The starting design was a nanobody that met its target, a phage tail collar domain from the Terrabacteria group, through all three CDRs and part of its framework. The effects and structures described here come from calculations on the interface, and none was measured in an experiment.

Target sequence: MDPLLGDLELFPYGFAPAHWMECAGQILGISQNQALYSLIGTTFGGNGTTTFMLPNIPEDKCPYGMRYYICIQGMYPSRN

Starting nanobody: QVQLQESGGGLVQAGGSLRLSCAASGTTISKNLTGWYRQAPGKEREFVATINGFGIISYADSVKGRFTISRDNAKNTVYLQMNSLKPEDTAVYYCAVLDVLRGGTFYWGQGTQVTVSS

Folding the sequences together gives this model.
């Protein structure tokens, strides 16, 4: 099953797998990430014109020393 | 061919209200991110409000609580209800659609002028 764009997952690896980014509040450009922006908008910050932000889920909110990651390249989710 | 046509702009006194409309063709607003941006003279275009294909709404902090975005899917139209208008809301307001089925490209309307006098 291919991941959906914007999926959140807990991974234990200590690194981001290909097509995923750690949920650490990074600032992303809208022009380079238009599909992800269409899903999450400025929910987690950014100026909404050129930038938006990923969720910031710090380690103390994650179980067992894992970290949350967000899928930045995947299938666009559809609503049934 | 995506086309966006704004309407509803005009001159209004501070504290007043306006309702902007954007009729879309060639794209389905209910399946895409749609919204409003504005540009005042001498300033960069700024985000105002968006609603995505799942109904998730975002507002710029400067308009939160005063502006409301909505849509009518049957008319393929998105609206911006602008209440408690201030002179700093004066700008050209642009409708935009980010059509993810067409490669994630932004499409823009021609703009409608909103002028708020003090």
């Amino acid at each position: 099953m291919d991941p959906l764009l914007g999926d959140l997952e807990l991974f234990p690896y200590g690194f981001a797998p290909a097509h995923w980014m750690e949920c650490a509040g990074q600032i992303l450009g809208i022009s380079q990430n238009q599909a992800l922006y269409s899903l999450i908008g400025t929910t987690f910050g950014g100026n909404g014109t050129t930038t938006f932000m990923l969720p910031n889920i710090p380690e103390d909110k994650c179980p067992y020393g894992m970290r949350y990651y967000i899928c930045i390249q995947g299938m666009y989710p559809s609503r049934n | 061919q995506v086309q966006l046509q704004e309407s509803g702009g005009g001159l209004v006194q501070a504290g007043g209200s306006l309702r902007l409309s954007c009729a879309a063709s060639g794209t389905t607003i209910s399946k895409n991110l749609t919204g409003w941006y504005r540009q005042a003279p001498g300033k960069e275009r700024e985000f105002v409000a968006t609603i995505n294909g799942f109904g998730i709404i975002s507002y710029a902090d400067s308009v939160k609580g005063r502006f409301t975005i909505s849509r009518d899917n049957a008319k393929n139209t998105v609206y911006l209800q602008m209440n408690s208008l201030k002179p700093e809301d004066t700008a050209v307001y642009y409708c935009a659609v980010l059509d993810v089925l067409r490669g994630g490209t932004f499409y823009w309307g021609q703009g409608t002028q909103v002028t708020v006098s003090s």

Residues are numbered sequentially along each chain, without an antibody numbering scheme. The binder's L33, in CDR1, rested against target Y37 and S38. In the framework, binder Y37 hydrogen-bonded to target Y37 and the G48 backbone, while F47 lay along target G48 and T49. In CDR2, N52 bonded to the backbone of target S38 and L39, and F54 nestled among target L39, P77 and R79. From CDR3, L98 reached target Q34 and S38, V100 reached Y76, and F106 reached I30.

The first step, L33→I, rendered the binder far less sticky in the prediction. Leucine had fitted against target Y37 and S38, but the variant could not be placed reliably. Isoleucine is just as hydrophobic but branches nearer the backbone, so shape probably mattered here.

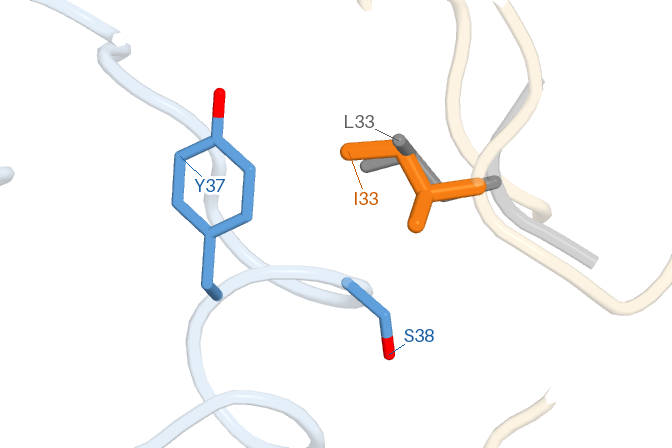
L33→I beside target Y37 and S38, with the old side chain in gray, the new one in orange and target residues in blue. Here and below, any dashes link polar atoms that lie close in one sampled model; the text counts only contacts that most of the models share.

Mutated by L98→S + G103→T + G104→S, the binder was expected to bind much less strongly. No dependable pose emerged. Serine may have been too small to replace L98 against target Q34 and S38, or new side chains may have crowded Q34, which both glycines had skirted. The three CDR3 mutations could not be judged separately.

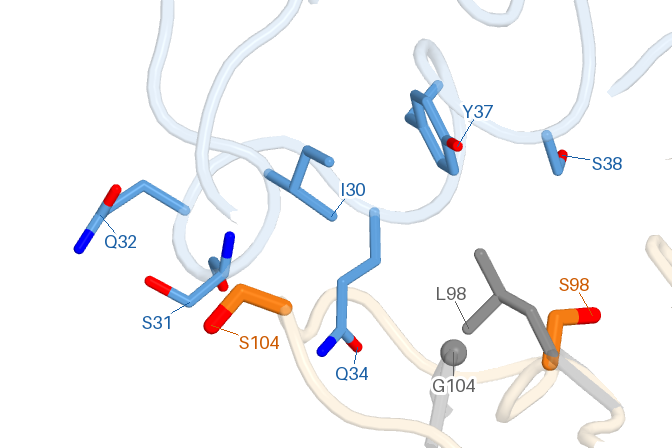
L98→S and G104→S laid onto the earlier pose, near target I30, Q34, Y37 and S38.

With G104→N + T105→Q, the modelled complex seemed far more loosely bound. Both original residues had only grazed target Q34, and the variant's placement was uncertain. Those faint contacts explain little, although losing a glycine can restrict a loop's shape.

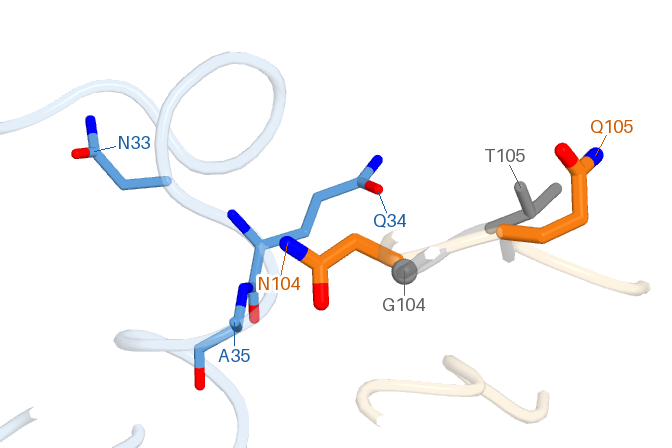
G104→N + T105→Q laid onto the earlier pose, near target N33, Q34 and A35.

When S58→H was applied, contact with the target was predicted to weaken. This CDR2 serine had sat at the edge of the target's G41–T43 loop. With histidine there was no convincing binding mode, perhaps because its rigid ring fitted that loop poorly.

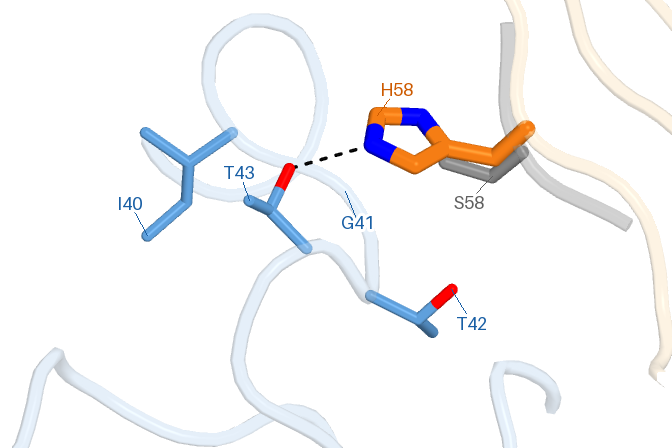
S58→H beside target G41, T42 and T43.

In predicted binding, the T50→L variant was severely impaired. The threonine, in CDR2, had only brushed target Y37, and the variant found no settled position. There may have been too little room for leucine.

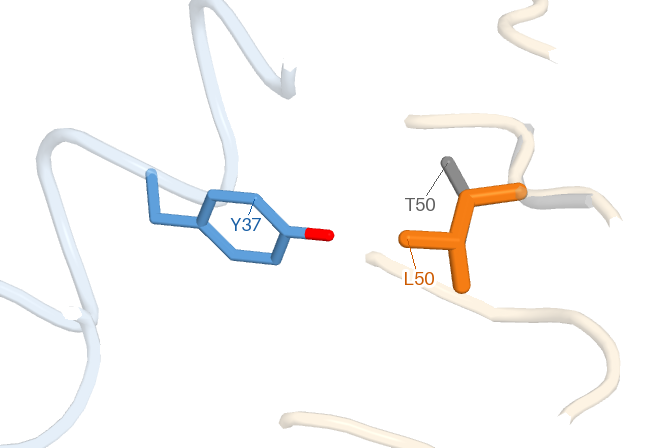
T50→L laid onto the earlier pose, beside target Y37.

F106→W made the binder stickier in the model and gave a new best design so far. Phenylalanine had leaned on target I30, whereas tryptophan lay against target Y37 and hydrogen-bonded to Q34. Its indole offers both a broad face and an NH donor, which plausibly suited these neighbours. The gain came despite lost hydrogen bonds from binder Y37 to target G48 and from F54 to target R79.

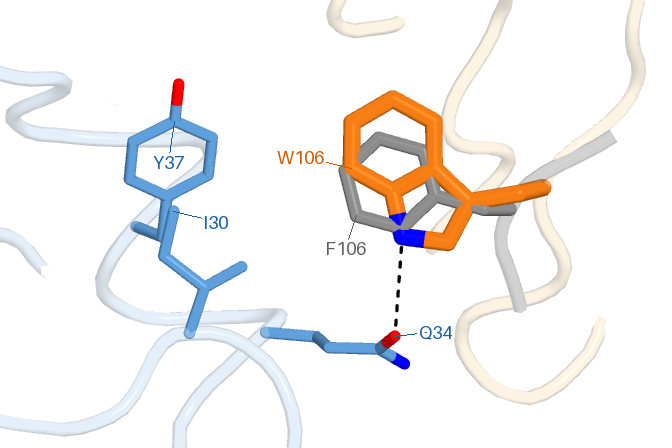
F106→W among target I30, Q34 and Y37.

Given G53→V + W106→F, that design was expected to bind much less strongly. Phenylalanine touched target I30 and Y37 but could not bond to Q34. In CDR2, glycine had been close to target R79, and valine made only glancing contact with S38, L39 and Y76. Binder N52 and S58 lost backbone partners at target S38 and T42, although binder Y37 regained G48. Undoing the tryptophan probably contributed, but valine's share was unknown.

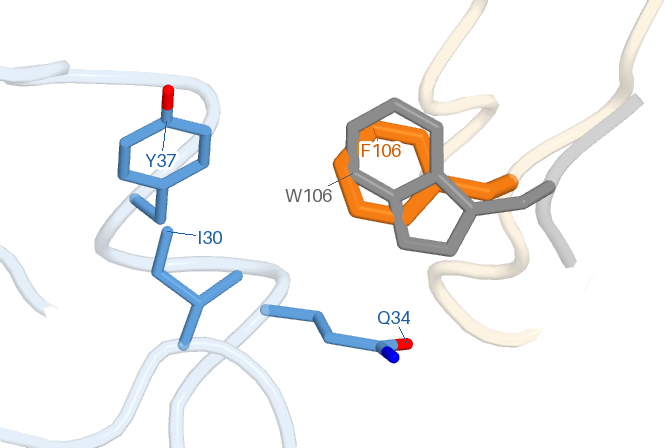
W106→F among target I30, Q34 and Y37.

With I56→L + W106→H, the computed complex seemed more loosely bound. The CDR2 leucine settled against target I40, where isoleucine had merely skimmed L39 and T43. Histidine, however, kept only a slight touch on target Q34, without tryptophan's hydrogen bond or Y37 contact, and binder S58 again lost its bond to target T42. The smaller ring was a plausible cause, though it was not tested alone.

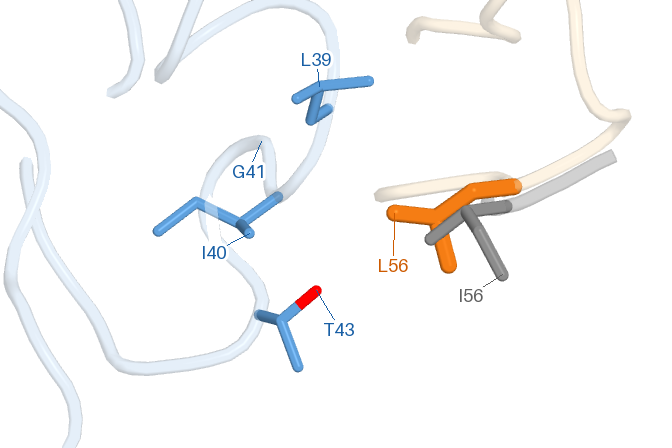
I56→L near target L39, I40, G41 and T43.

When S58→N was applied, contact with the target was predicted to strengthen, and the mutation was kept alongside W106. Serine had been bonding to the backbone of target T42. Asparagine preserved that bond, added one to T43 and fitted against G41 and T42. Its compact amide, which both donates and accepts hydrogen bonds, apparently matched this polar loop better than serine or histidine.

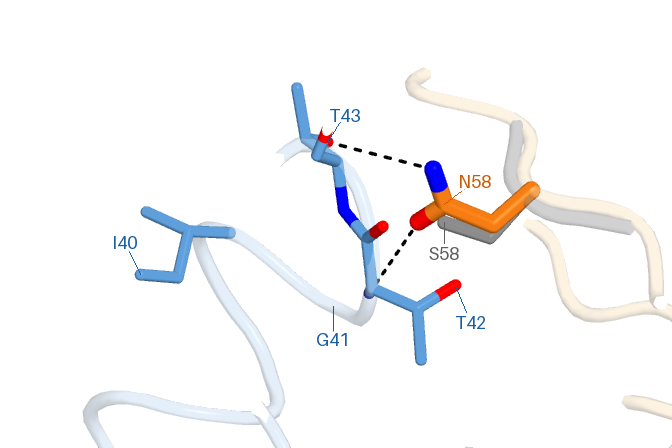
S58→N beside target G41, T42 and T43.

Predicted binding was improved in the I29→V + N52→L + G53→V variant, and all three mutations were carried forward. Position 29, in CDR1, made no lasting contact before or after. Leucine gave up the bonds from N52 to target S38 and L39 and lay against I40 and G41 instead. V53 now touched target S38 and Y76, and its backbone bonded to that of S38. The pair seemed to add hydrophobic contact while keeping a hold on the target backbone, but no single mutation could be credited. Valine's earlier appearance in a poorer variant suggested that its companions mattered.

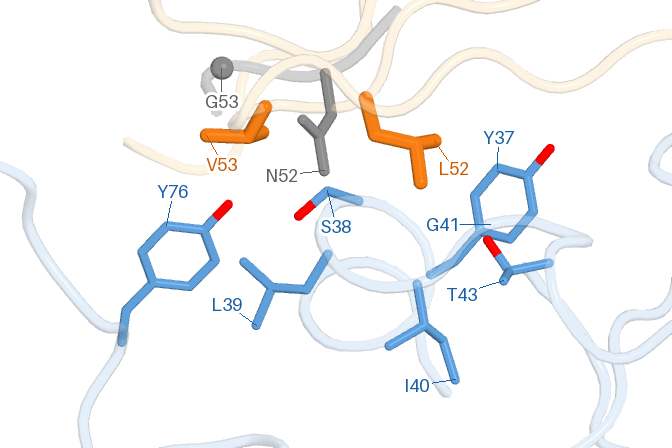
N52→L and G53→V near target S38, L39, I40, G41 and Y76.

L101→K left the modelled binder about as sticky as before and was not retained. Neither side chain at this CDR3 position engaged the target consistently, which probably explains why the added charge mattered so little.

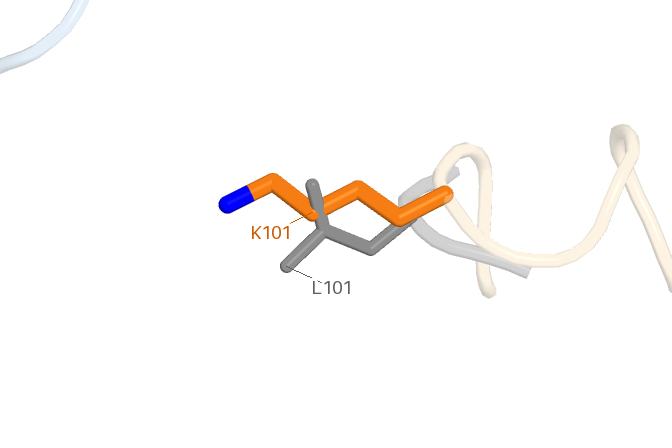
L101→K, with no target residue near enough to be drawn.

Mutated by F54→E, the binder was expected to bind far less strongly. In the best design so far, the ring lay among target L39, P77, S78 and R79, and the F54 backbone bonded to R79. Glutamate left no trustworthy pose. Despite the nearby arginine, the site appeared to need nonpolar surface more than an opposite charge.

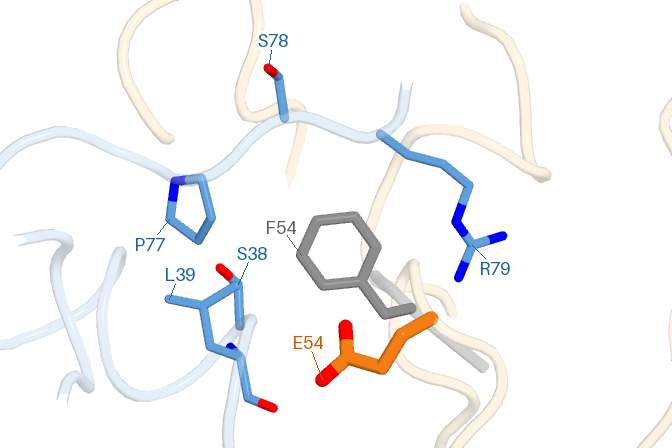
F54→E laid onto the earlier pose, among target L39, P77, S78 and R79.

With L52→Y + F54→L, the predicted complex seemed much more loosely bound, and its arrangement was uncertain. Tyrosine may have been too bulky for the place L52 held against target I40 and G41, while leucine offered less surface to the site around target P77.

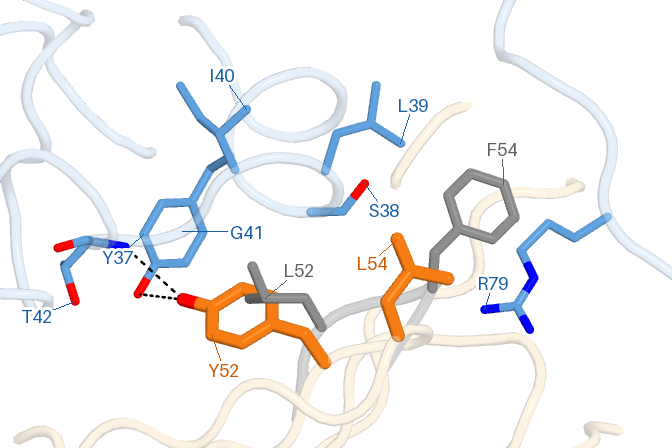
L52→Y + F54→L near target L39, I40, G41 and R79.

When F54→L was applied alone, contact was predicted to weaken, though less severely. Leucine kept target L39 and R79, including the backbone bond, but lost P77 and S78. Binder Y37 recovered its bond to target G48 without making up the difference. The milder decline implied that tyrosine at 52 had added harm in the previous step.

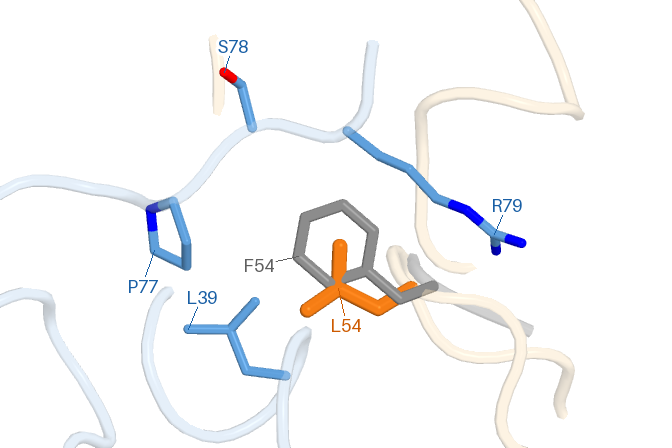
F54→L among target L39, P77, S78 and R79.

In computed binding, the F54→R variant was greatly impaired. Of phenylalanine's contacts, arginine retained only a faint one with target L39, and binder V53 slipped away from target Y76. Bonds gained from binder S30 to target R79 and from binder Y37 to target G48 did not compensate. Repulsion from R79 may have contributed, but since both charges fared badly, loss of hydrophobic contact was the simpler explanation.

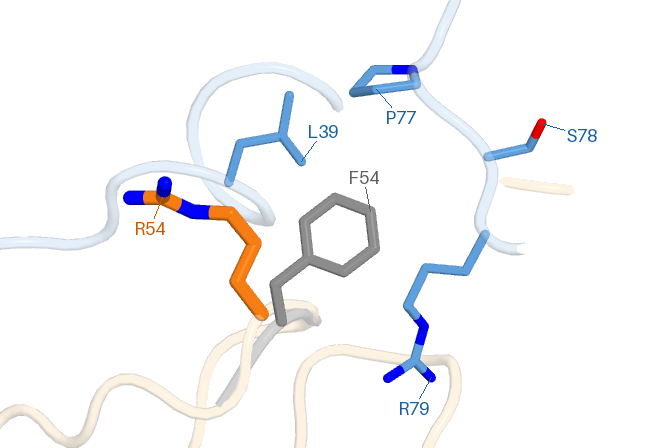
F54→R among target L39, P77, S78 and R79.

I57→L + G103→S rendered the binder stickier in the prediction, and both mutations were kept. Position 57, in CDR2, had no persistent target contact either way, and serine lost glycine's light touch on target Q34. Elsewhere in CDR3, however, V100 now met target A35 and L101 met Y76. The benefit may have come indirectly from a shift in that loop, though neither mutation was tested alone.

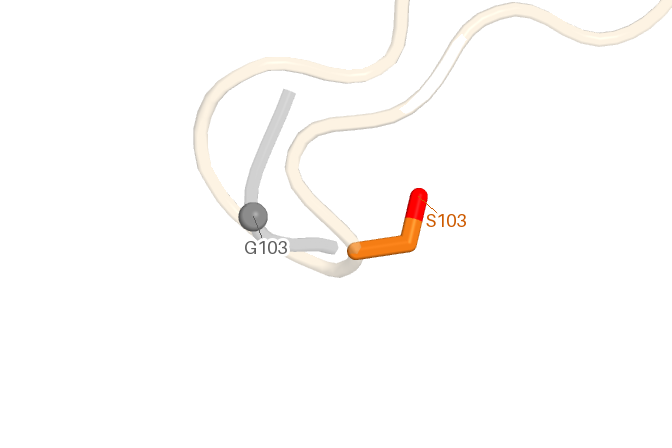
G103→S with the old binder laid onto the new pose and no target residue near enough to be drawn.

This design was the best overall, predicted to bind far better than the start and with a confidently modelled interface. It carried I29→V + N52→L + G53→V + I57→L + S58→N + G103→S + F106→W.

Final nanobody: QVQLQESGGGLVQAGGSLRLSCAASGTTVSKNLTGWYRQAPGKEREFVATILVFGILNYADSVKGRFTISRDNAKNTVYLQMNSLKPEDTAVYYCAVLDVLRSGTWYWGQGTQVTVSS

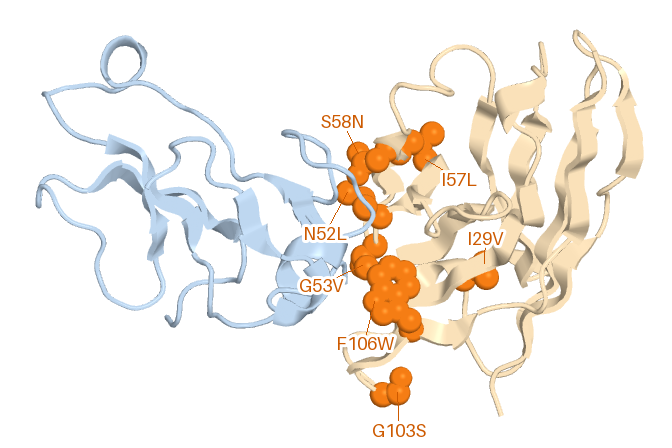
The whole final complex, with the target in pale blue, the binder in pale orange and side chains that differ from the start as orange spheres.

For this target, the predictions favored aromatic side chains at two binder positions: phenylalanine at 54, spanning target L39 and P77–R79, and tryptophan at 106, lying against target Y37 while bonding to Q34. They favored a small amide at 58 for the target's G41–T43 loop, and leucine at 33 against target Y37 and S38. L52 and V53, favored in combination, covered target S38, I40 and G41. Binder F47, L98, V100 and L101 supplied further hydrophobic contact, and the G104 backbone bonded to target Q34.

The predictions disfavored either charge or a smaller side chain at 54, isoleucine at 33, leucine at 50, histidine at 58 and phenylalanine at 106. Tyrosine at 52, histidine at 106, serine at 98 and replacements for G104 also appeared best avoided, although that evidence came only from combined mutations.